# A minibinder against Vibrio cholerae thiol peroxidase

Target sequence, from the thiol peroxidase of Vibrio cholerae serotype O1: MTVTFQNNPVSISGSFPKVGDRLPSFTLCGADLNDLNNEDFKGKKIVMSIFPSIDTPVCSKSVKVLQNALMTRSDTVLLCVSADLPFAMSRFCTEHAVANVTNASFFREPAFTERFGVNLNEGALRGLAARAVIVADEFGVITHSELVNEITNEPDYDRILMSL

Starting minibinder, 87 residues: GKTELERAKELLEKLEKYMEELQEAEKNGDKEKMKETLKKFRKDNIGYKGVDVFDGIDELTDKELAQDVRIARVLYVNLKKYYKKLQ

Here is the predicted structure of the unmutated complex.
């Protein structure tokens, strides 16, 4: 399976989950360096925004857009997932006054990208995650499943919000 | 002074006018008017609970401008739904 980076093919590995599937299990590193897993969000809707790095303009913009769109939804968690160390994700949030996100890193759980089917397995970006948005309802059932074909493109915000 | 709900209603009325302006400018292909209106949207939306999501409006490509106009509408529609539920 391939996606593109600046219109060049990049191989991805793993099986990207589909609408109707249960959200796969995960263990990720939170901002406080403690583990986060599915049980930490039990009973909440999850907007899982997966991206290569918070340090790129498209990633940072999409986090801000989603934060603004979701800040009024107390039943929903915005979970931002990347290879970034939690320190970098926290610095981004402080610098941009982003307060209503849960930052999560797979830096010490690299199997995450294969399990979620977002593993960039070749080239300069290998080991980073592709760009994707997965929305799960309060029962952990996926209601939106978007693997963004061109990594530098933004996701479909209308579709994300319609799935909530 | 004004209540928080009254301030929110005034903000939404401004944003609705901007959305009408953006729709008309888009219909006419008036990219400079789209950029002008988007700057007004940005200014009035800053300081309302969210963070600044629009940057470099004068330097946007045509594709990026179209995307930012869609983002503005998404944010407006979502905020409008929220305030209707509060009433």
């Amino acid at each position: 399976m391939t996606v593109t980076f600046q219109n060049n093919p990049v191989s991805i590995s793993g099986s990207f989950p589909k609408v109707g599937d249960r959200l796969p299990s995960f263990t990720l590193c939170g901002a406080d360096l403690n583990d986060l897993n599915n049980e930490d969000f039990k009973g909440k809707k999850i907007v899982m925004s997966i991206f290569p790095s918070i340090d790129t303009p498209v990633c940072s913009k999409s986090v801000k857009v989603l934060q603004n769109a979701l800040m009024t939804r107390s039943d929903t968690v915005l979970l931002c997932v990347s290879a970034d160390l939690p320190f970098a994700m926290s610095r981004f949030c402080t610098e941009h006054a982003v307060a209503n996100v849960t930052n999560a890193s797979f830096f010490r759980e690299p199997a995450f990208t294969e399990r979620f089917g977002v593993n960039l397995n070749e080239g300069a970006l290998r080991g980073l995650a592709a760009r994707a948005v997965i929305v799960a309802d309060e029962f952990g059932v996926i209601t939106h499943s978007e693997l963004v074909n061109e990594i530098t493109n933004e996701p479909d915000y209308d579709r994300i919000l319609m799935s909530l | 002074g004004k209540t928080e709900l009254e301030r929110a209603k005034e903000l939404l009325e401004k944003l609705e006018k901007y959305m009408e302006e953006l729709q008309e400018a888009e219909k006419n292909g008036d990219k400079e008017k789209m950029k002008e209106t988007l700057k007004k949207f940005r200014k009035d939306n800053i300081g309302y609970k969210g963070v600044d999501v629009f940057d470099g409006i004068d330097e946007l490509t045509d594709k990026e401008l179209a995307q930012d106009v869609r983002i503005a509408r998404v944010l407006y529609v979502n905020l409008k739904k929220y305030y209707k539920k509060l009433q």

The site centred on the target helix bearing Lys61, Lys64, Val65, Asn68, Ala69 and Met71, and extended to a second helix bearing Tyr157, Asp158 and Leu161. The starting binder laid its third helix across both, presenting Ile71, Val74, Leu75 and Asn78. A binder loop brought Val51 and Val53 against target Lys64, while Lys49, on the binder's second helix, reached target Met71.

All structures and binding effects described here were computed, and none was measured. Each variant was built on the best design at that point, called the current lead, and compared with it.

## Along the target helix from Lys61 to Met71

The first variant combined K49F with L75F and was predicted to be harmful. Binder Phe49 kept the lysine's contact with target Met71 and added target Asn68. Binder Phe75 retained the leucine's contacts with target Asn68 and Ala69 and also reached Val65. Elsewhere, binder Val51 lost target Val98, and binder Val74 lost target Tyr157. The two rings may have been accommodated at their neighbours' expense, but neither could be blamed individually, and the starting design remained the current lead.

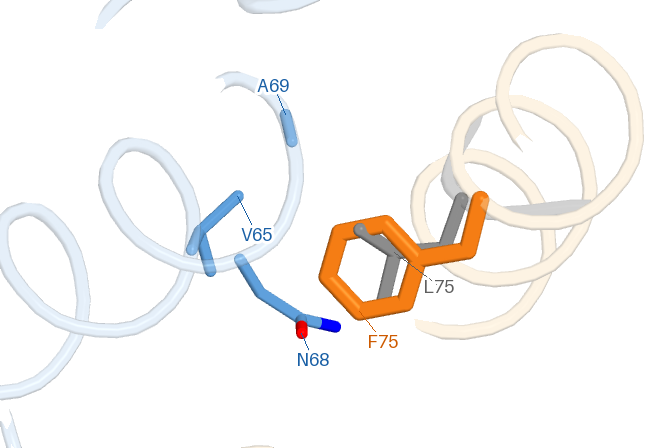
L75F beside target Val65, Asn68 and Ala69, with the old side chain in gray, the new one in orange and the target's residues in blue. Only one of the repeated predictions is pictured each time, with dashes for its possible hydrogen bonds; a bond that most other predictions lack is treated as absent in the text.

D68N was predicted to be harmless but brought no benefit, so it was not kept. Binder Asp68 had formed a salt bridge with target Lys61 while lying close to the like charge of target Glu154. The neutral amide removed that repulsion and held Lys61 by a hydrogen bond instead. Giving up an attraction and a repulsion together may have left the balance about even.

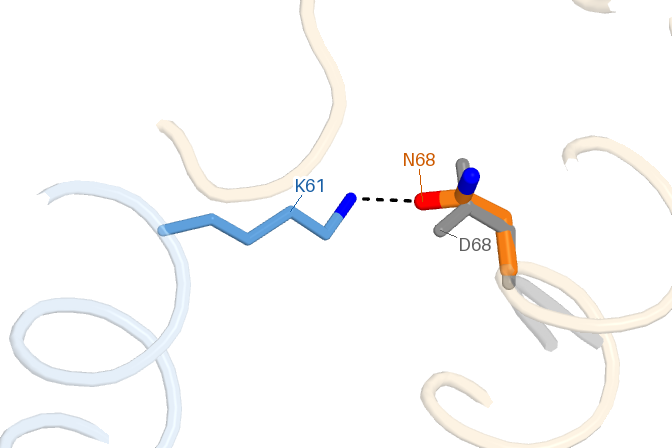
D68N in the binder, next to target Lys61.

L75F on its own was expected to enhance affinity slightly. Where the leucine had rested on target Asn68 and Ala69, the ring lay against Val65 and Asn68, plausibly covering more of the helix's nonpolar surface. Binder Arg70 also gained a salt bridge with target Asp156. This variant became the current lead.

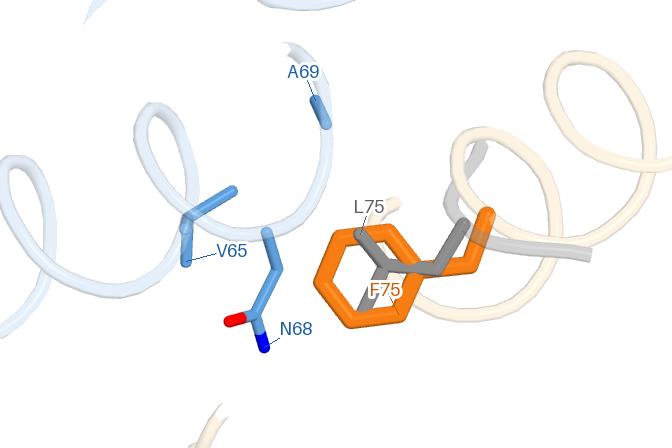
L75F with target Val65, Asn68 and Ala69.

Threonine at the same position, F75T, was predicted to be very harmful. The ring's contacts with target Val65 and Asn68 disappeared, and the threonine found no lasting partner. A short, partly polar side chain probably could not span the gap between the helices as leucine and phenylalanine did. Phe75 stayed.

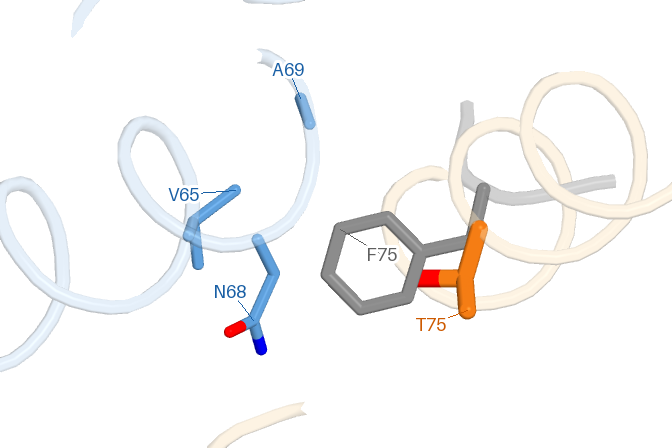
F75T facing target Val65, Asn68 and Ala69.

## The binder's third helix and the surface around target Tyr157

A slight reduction in affinity was expected from V74I. Binder Val74 had lain against target Tyr157 and Asp158, whereas the isoleucine met Tyr157 and Leu161. Across the interface, binder Lys49 left target Met71, and the backbone of binder Val51 lost its hydrogen bond to target Asn68. One extra methylene group seemed enough to alter how this design sat, and the replacement was set aside.

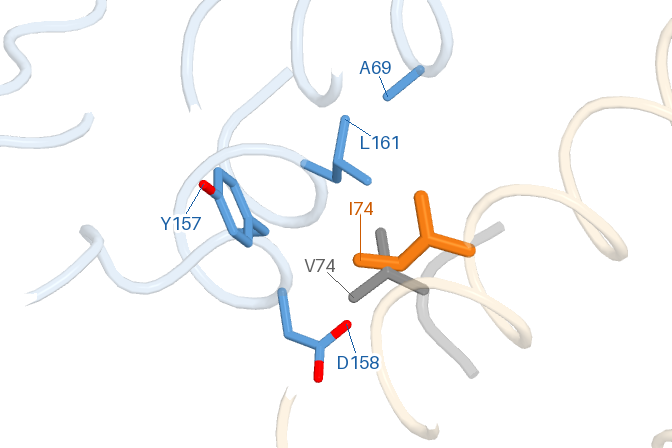
V74I among target Ala69, Tyr157, Asp158 and Leu161.

Q67K together with I71Y was expected to reduce affinity greatly. In the current lead, binder Gln67 rested on target Glu154, and binder Ile71 fitted between target Val65 and Tyr157. The variant could not be placed reliably on the target, so there were no new contacts to interpret. Tyrosine may have been too bulky for that hydrophobic space, although its effect could not be separated from the lysine's. Neither replacement was kept.

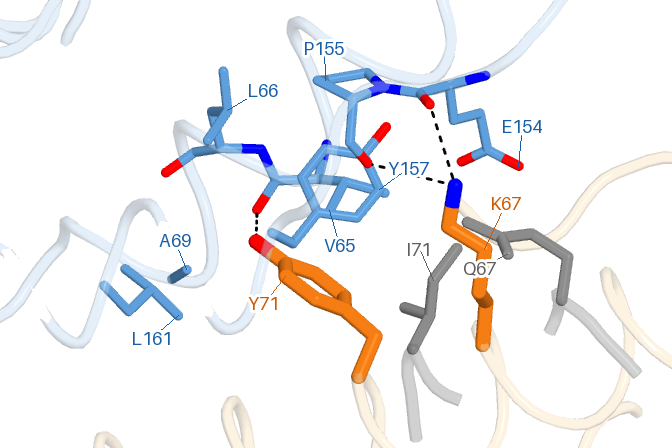
I71Y and Q67K, with target residues including Val65, Glu154 and Tyr157.

The pair K49V and V74H was predicted to be very harmful and was also dropped. The original side chains had touched opposite sides of the site, binder Lys49 at target Met71 and binder Val74 at target Tyr157 and Asp158. No trustworthy arrangement of the complex emerged after the change. Shortening the first side chain, putting a polar ring at the second, or both could have been responsible.

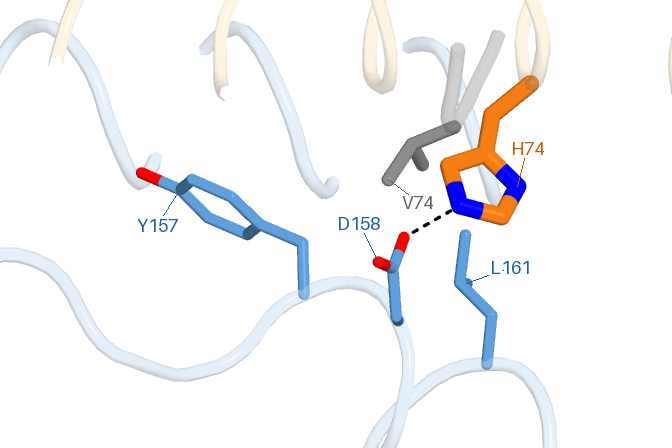
V74H near target Tyr157, Asp158 and Leu161.

With V74L, affinity was expected to fall. The leucine touched only target Leu161, giving up the valine's contacts with Tyr157 and Asp158. As with isoleucine, binder Lys49 lost target Met71, and binder Val51 lost its hydrogen bond to target Asn68. Leucine branches one carbon farther from the backbone than valine or isoleucine, which may have made it a poorer match for the tyrosine. The current lead kept Val74.

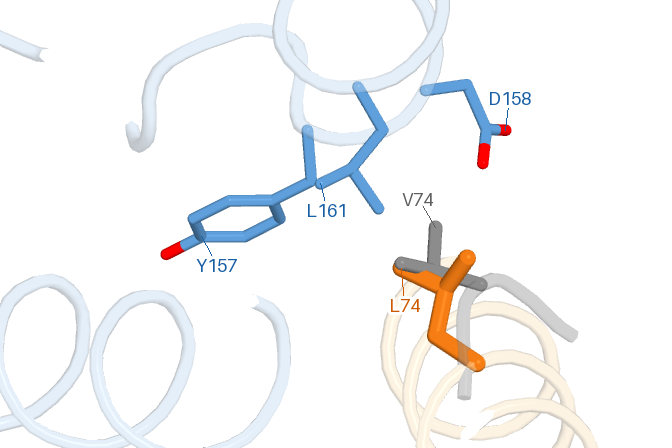
V74L with target Tyr157, Asp158 and Leu161.

## The binder loop and the edges of the site

K49M with K63Q was predicted to reduce affinity sharply. Binder Met49 contacted target Asn68 as well as Met71, while binder Gln63 lost the lysine's marginal contact with target Asn153. The loop changed too: binder Val51 lost its backbone hydrogen bond to target Asn68, and binder Val53 came off target Val65. These changes did not clearly account for so large a penalty. The variant was discarded.

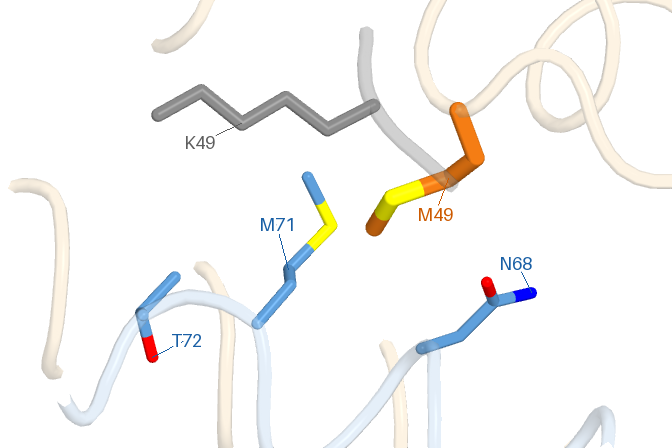
K49M beside target Asn68, Met71 and Thr72.

The single replacement V51S was predicted to be very harmful. Binder Val51 had nestled against target Lys64 and Ala97, with its backbone hydrogen-bonded to target Asn68. With serine, the binder had no dependable position on the target. Serine could in principle make the same backbone bond, so the likelier loss was the branched, nonpolar side chain, which may have seated the loop against the aliphatic stem of Lys64. Val51 was retained.

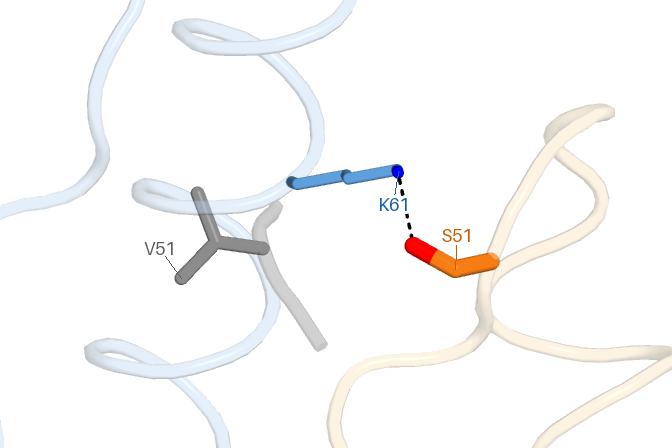
V51S with target Lys61, the old binder superimposed on the new pose.

A large loss of affinity was expected when K49F was combined with V51I. Binder Lys49 had touched target Met71, and binder Val51 had lain against target Lys64 and Ala97, but the new complex was too uncertain to show what replaced those contacts. Enlarging two nearby side chains may have crowded this corner. Isoleucine was never tried alone at position 51, so its share remained unknown, and the current lead stood.

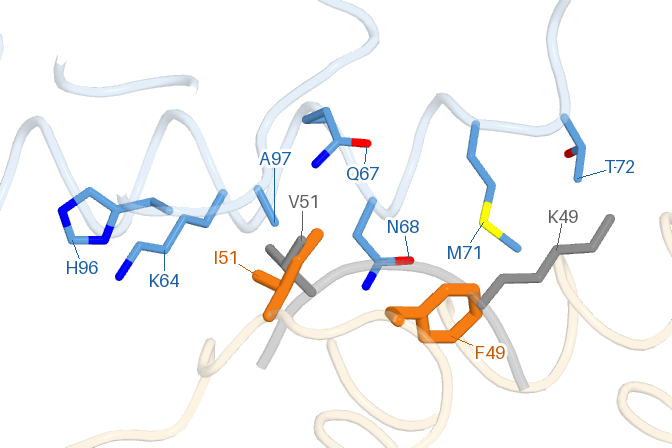
V51I and K49F, with target residues including Lys64, Asn68, Met71 and Ala97.

K49D and I71L together were predicted to be very harmful. Binder Asp49 left target Met71 and only grazed target Ala97, while binder Leu71 kept the isoleucine's partners, target Val65 and Tyr157. The binder shifted as a whole, losing the hydrogen bond from its Val51 to target Asn68 and the salt bridge from its Arg70 to target Asp156. A short carboxylate is a poor partner for methionine, but the leucine's different shape could also have moved the helix. Neither was carried forward.

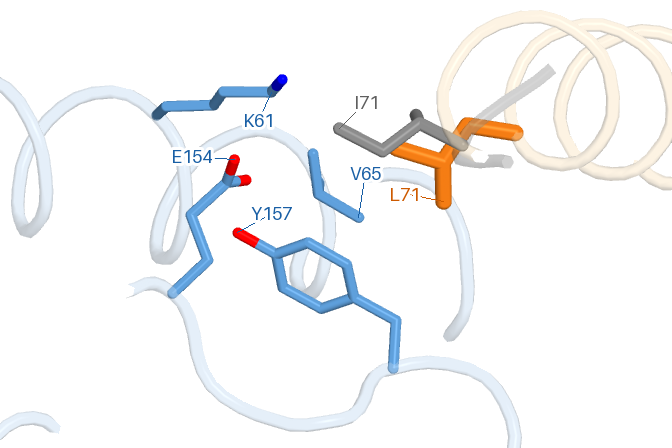
I71L among target Lys61, Val65, Glu154 and Tyr157.

The charge reversal K63E was expected to reduce affinity. Binder Lys63 had only brushed target Asn153, and the glutamate made no stable contact. However, binder Gln67 lost target Glu154, and binder Arg70 lost its salt bridge with target Asp156. Added negative charge near this acidic stretch may have been unfavourable even without direct contact. Lys63 stayed.

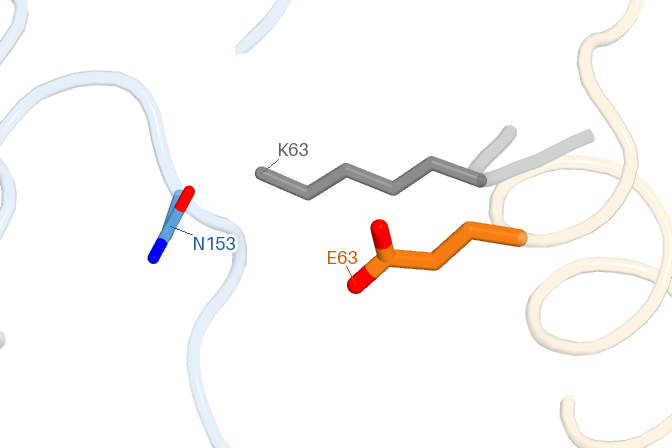
K63E near target Asn153.

## The two flanks, at target Met71 and Asp158

Combining G50Y with V74H was predicted to reduce affinity greatly. Binder Tyr50 lay against target Asn68 and Met71, which the glycine had scarcely reached, while binder Lys49 lost Met71. Binder His74 hydrogen-bonded to target Asp158 and touched Leu161, but gave up the valine's contact with Tyr157. Losing glycine's conformational freedom or partly burying a polar ring might have outweighed the new contacts. The pair was not adopted.

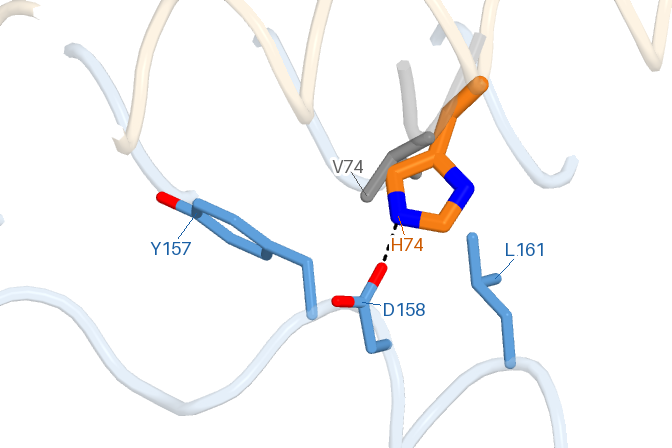
V74H alongside target Tyr157, Asp158 and Leu161.

Combining K49F with V74I was predicted to enhance affinity. Binder Phe49 covered target Asn68 as well as Met71, and binder Ile74 kept both of the valine's partners, target Tyr157 and Asp158. Target Asn68 lost its hydrogen bond to the backbone of binder Val51, but gained one from binder Asn45 and a contact with binder Val53. Both replacements entered the current lead.

Context evidently mattered. V74I alone had been predicted to be slightly harmful, and K49F with Phe75 and Val74 had fallen behind the starting design. One reading was that the two larger side chains suited a shared seating of the binder that neither supported alone.

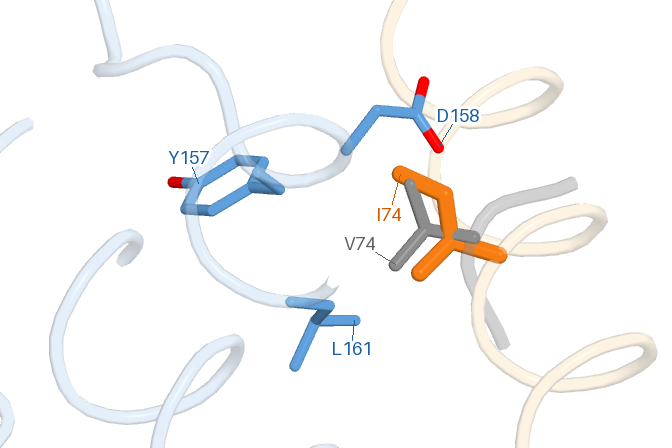
V74I with target Tyr157, Asp158 and Leu161.

## Around target Lys64, Val65 and Asn68

D55E was predicted to be slightly helpful. Binder Asp55 had formed a salt bridge with target Lys64, and the glutamate made the same bridge, with no changes elsewhere. The contacts therefore did not explain the gain, although the longer side chain may have reached the lysine more comfortably. Glu55 was carried forward.

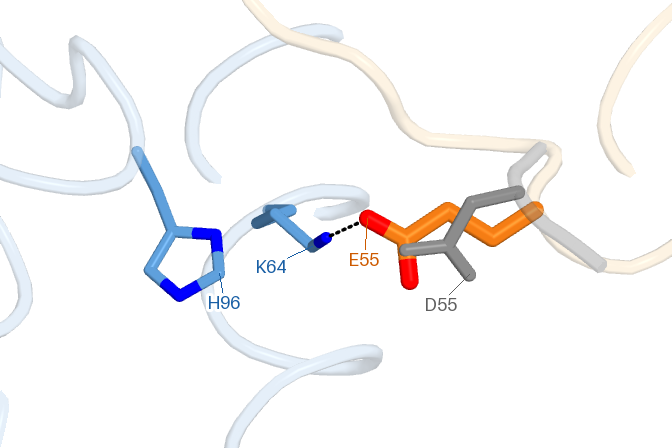
D55E near target Lys64 and His96.

T61D together with F75L was expected to enhance affinity. Binder position 61, in a loop, made no persistent target contact as either threonine or aspartate. Binder Leu75, a return to the starting residue, kept target Asn68 and Ala69 but gave up the ring's contact with Val65. Binder Asp52 also lost a backbone hydrogen bond to target Lys64, and binder Lys85 came near the like charge of target Arg73, so the contacts offered no clear reason for the improvement. The aspartate may have acted on the binder's own loop, or leucine may have fitted better once Phe49 and Ile74 were present. Both replacements were kept.

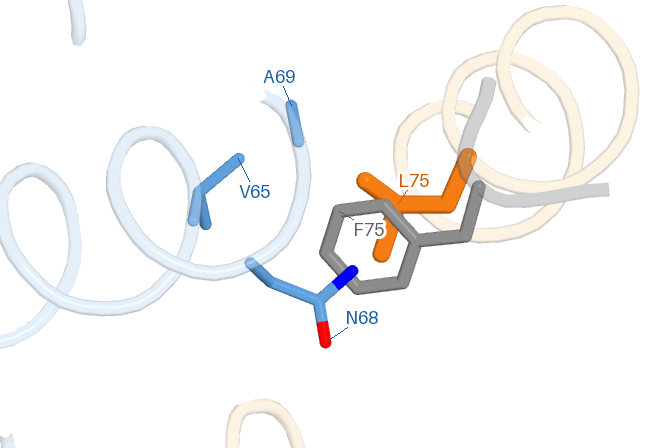
F75L facing target Val65, Asn68 and Ala69.

## The whole interface

That variant was the best design overall, with a predicted affinity far better than that of the starting binder. It differed from the start by K49F, D55E, T61D and V74I, and its interface was modelled with confidence.

Final sequence: GKTELERAKELLEKLEKYMEELQEAEKNGDKEKMKETLKKFRKDNIGYFGVDVFEGIDELDDKELAQDVRIARILYVNLKKYYKKLQ

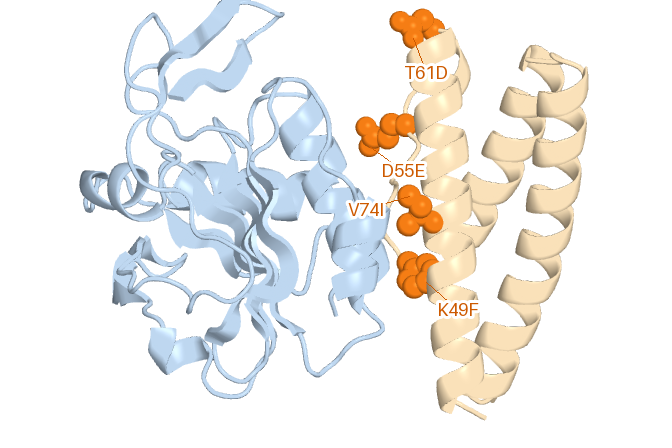
The final complex, with the target in pale blue, the binder in pale orange and the side chains that differ from the start as orange spheres.

The predictions favoured a hydrophobic face on the binder's third helix: Ile71 between target Val65 and Tyr157, a beta-branched residue at 74 against target Tyr157 and Asp158, and leucine or phenylalanine at 75 over target Asn68. In the binder loop, Val51 and Val53 supplied compact nonpolar side chains against target Lys64 and Asn68. Phenylalanine at binder position 49, lying on target Asn68, Met71 and Thr72, was favoured only in company with Ile74.

Polar contacts surrounded this core. Binder Glu55 and Asp68 paired with target Lys64 and Lys61, respectively, although asparagine served about as well at 68. Hydrogen bonds joined binder Asn45 to target Asn68, binder Gln67 to target Glu154, and binder Asn78 to the backbone of target Ala69, but none of these three positions was varied alone.

The single replacements argued against small polar side chains at binder positions 51 and 75, leucine at 74 and glutamate at 63. Tyrosine at 50 or 71, histidine at 74, and valine or aspartate at 49 were also suspect, though they appeared only in pairs. Overall, the predictions favoured nonpolar side chains sized to fit together across the two target helices, with acidic residues facing the target's lysines and no added negative charge beside its acidic edge.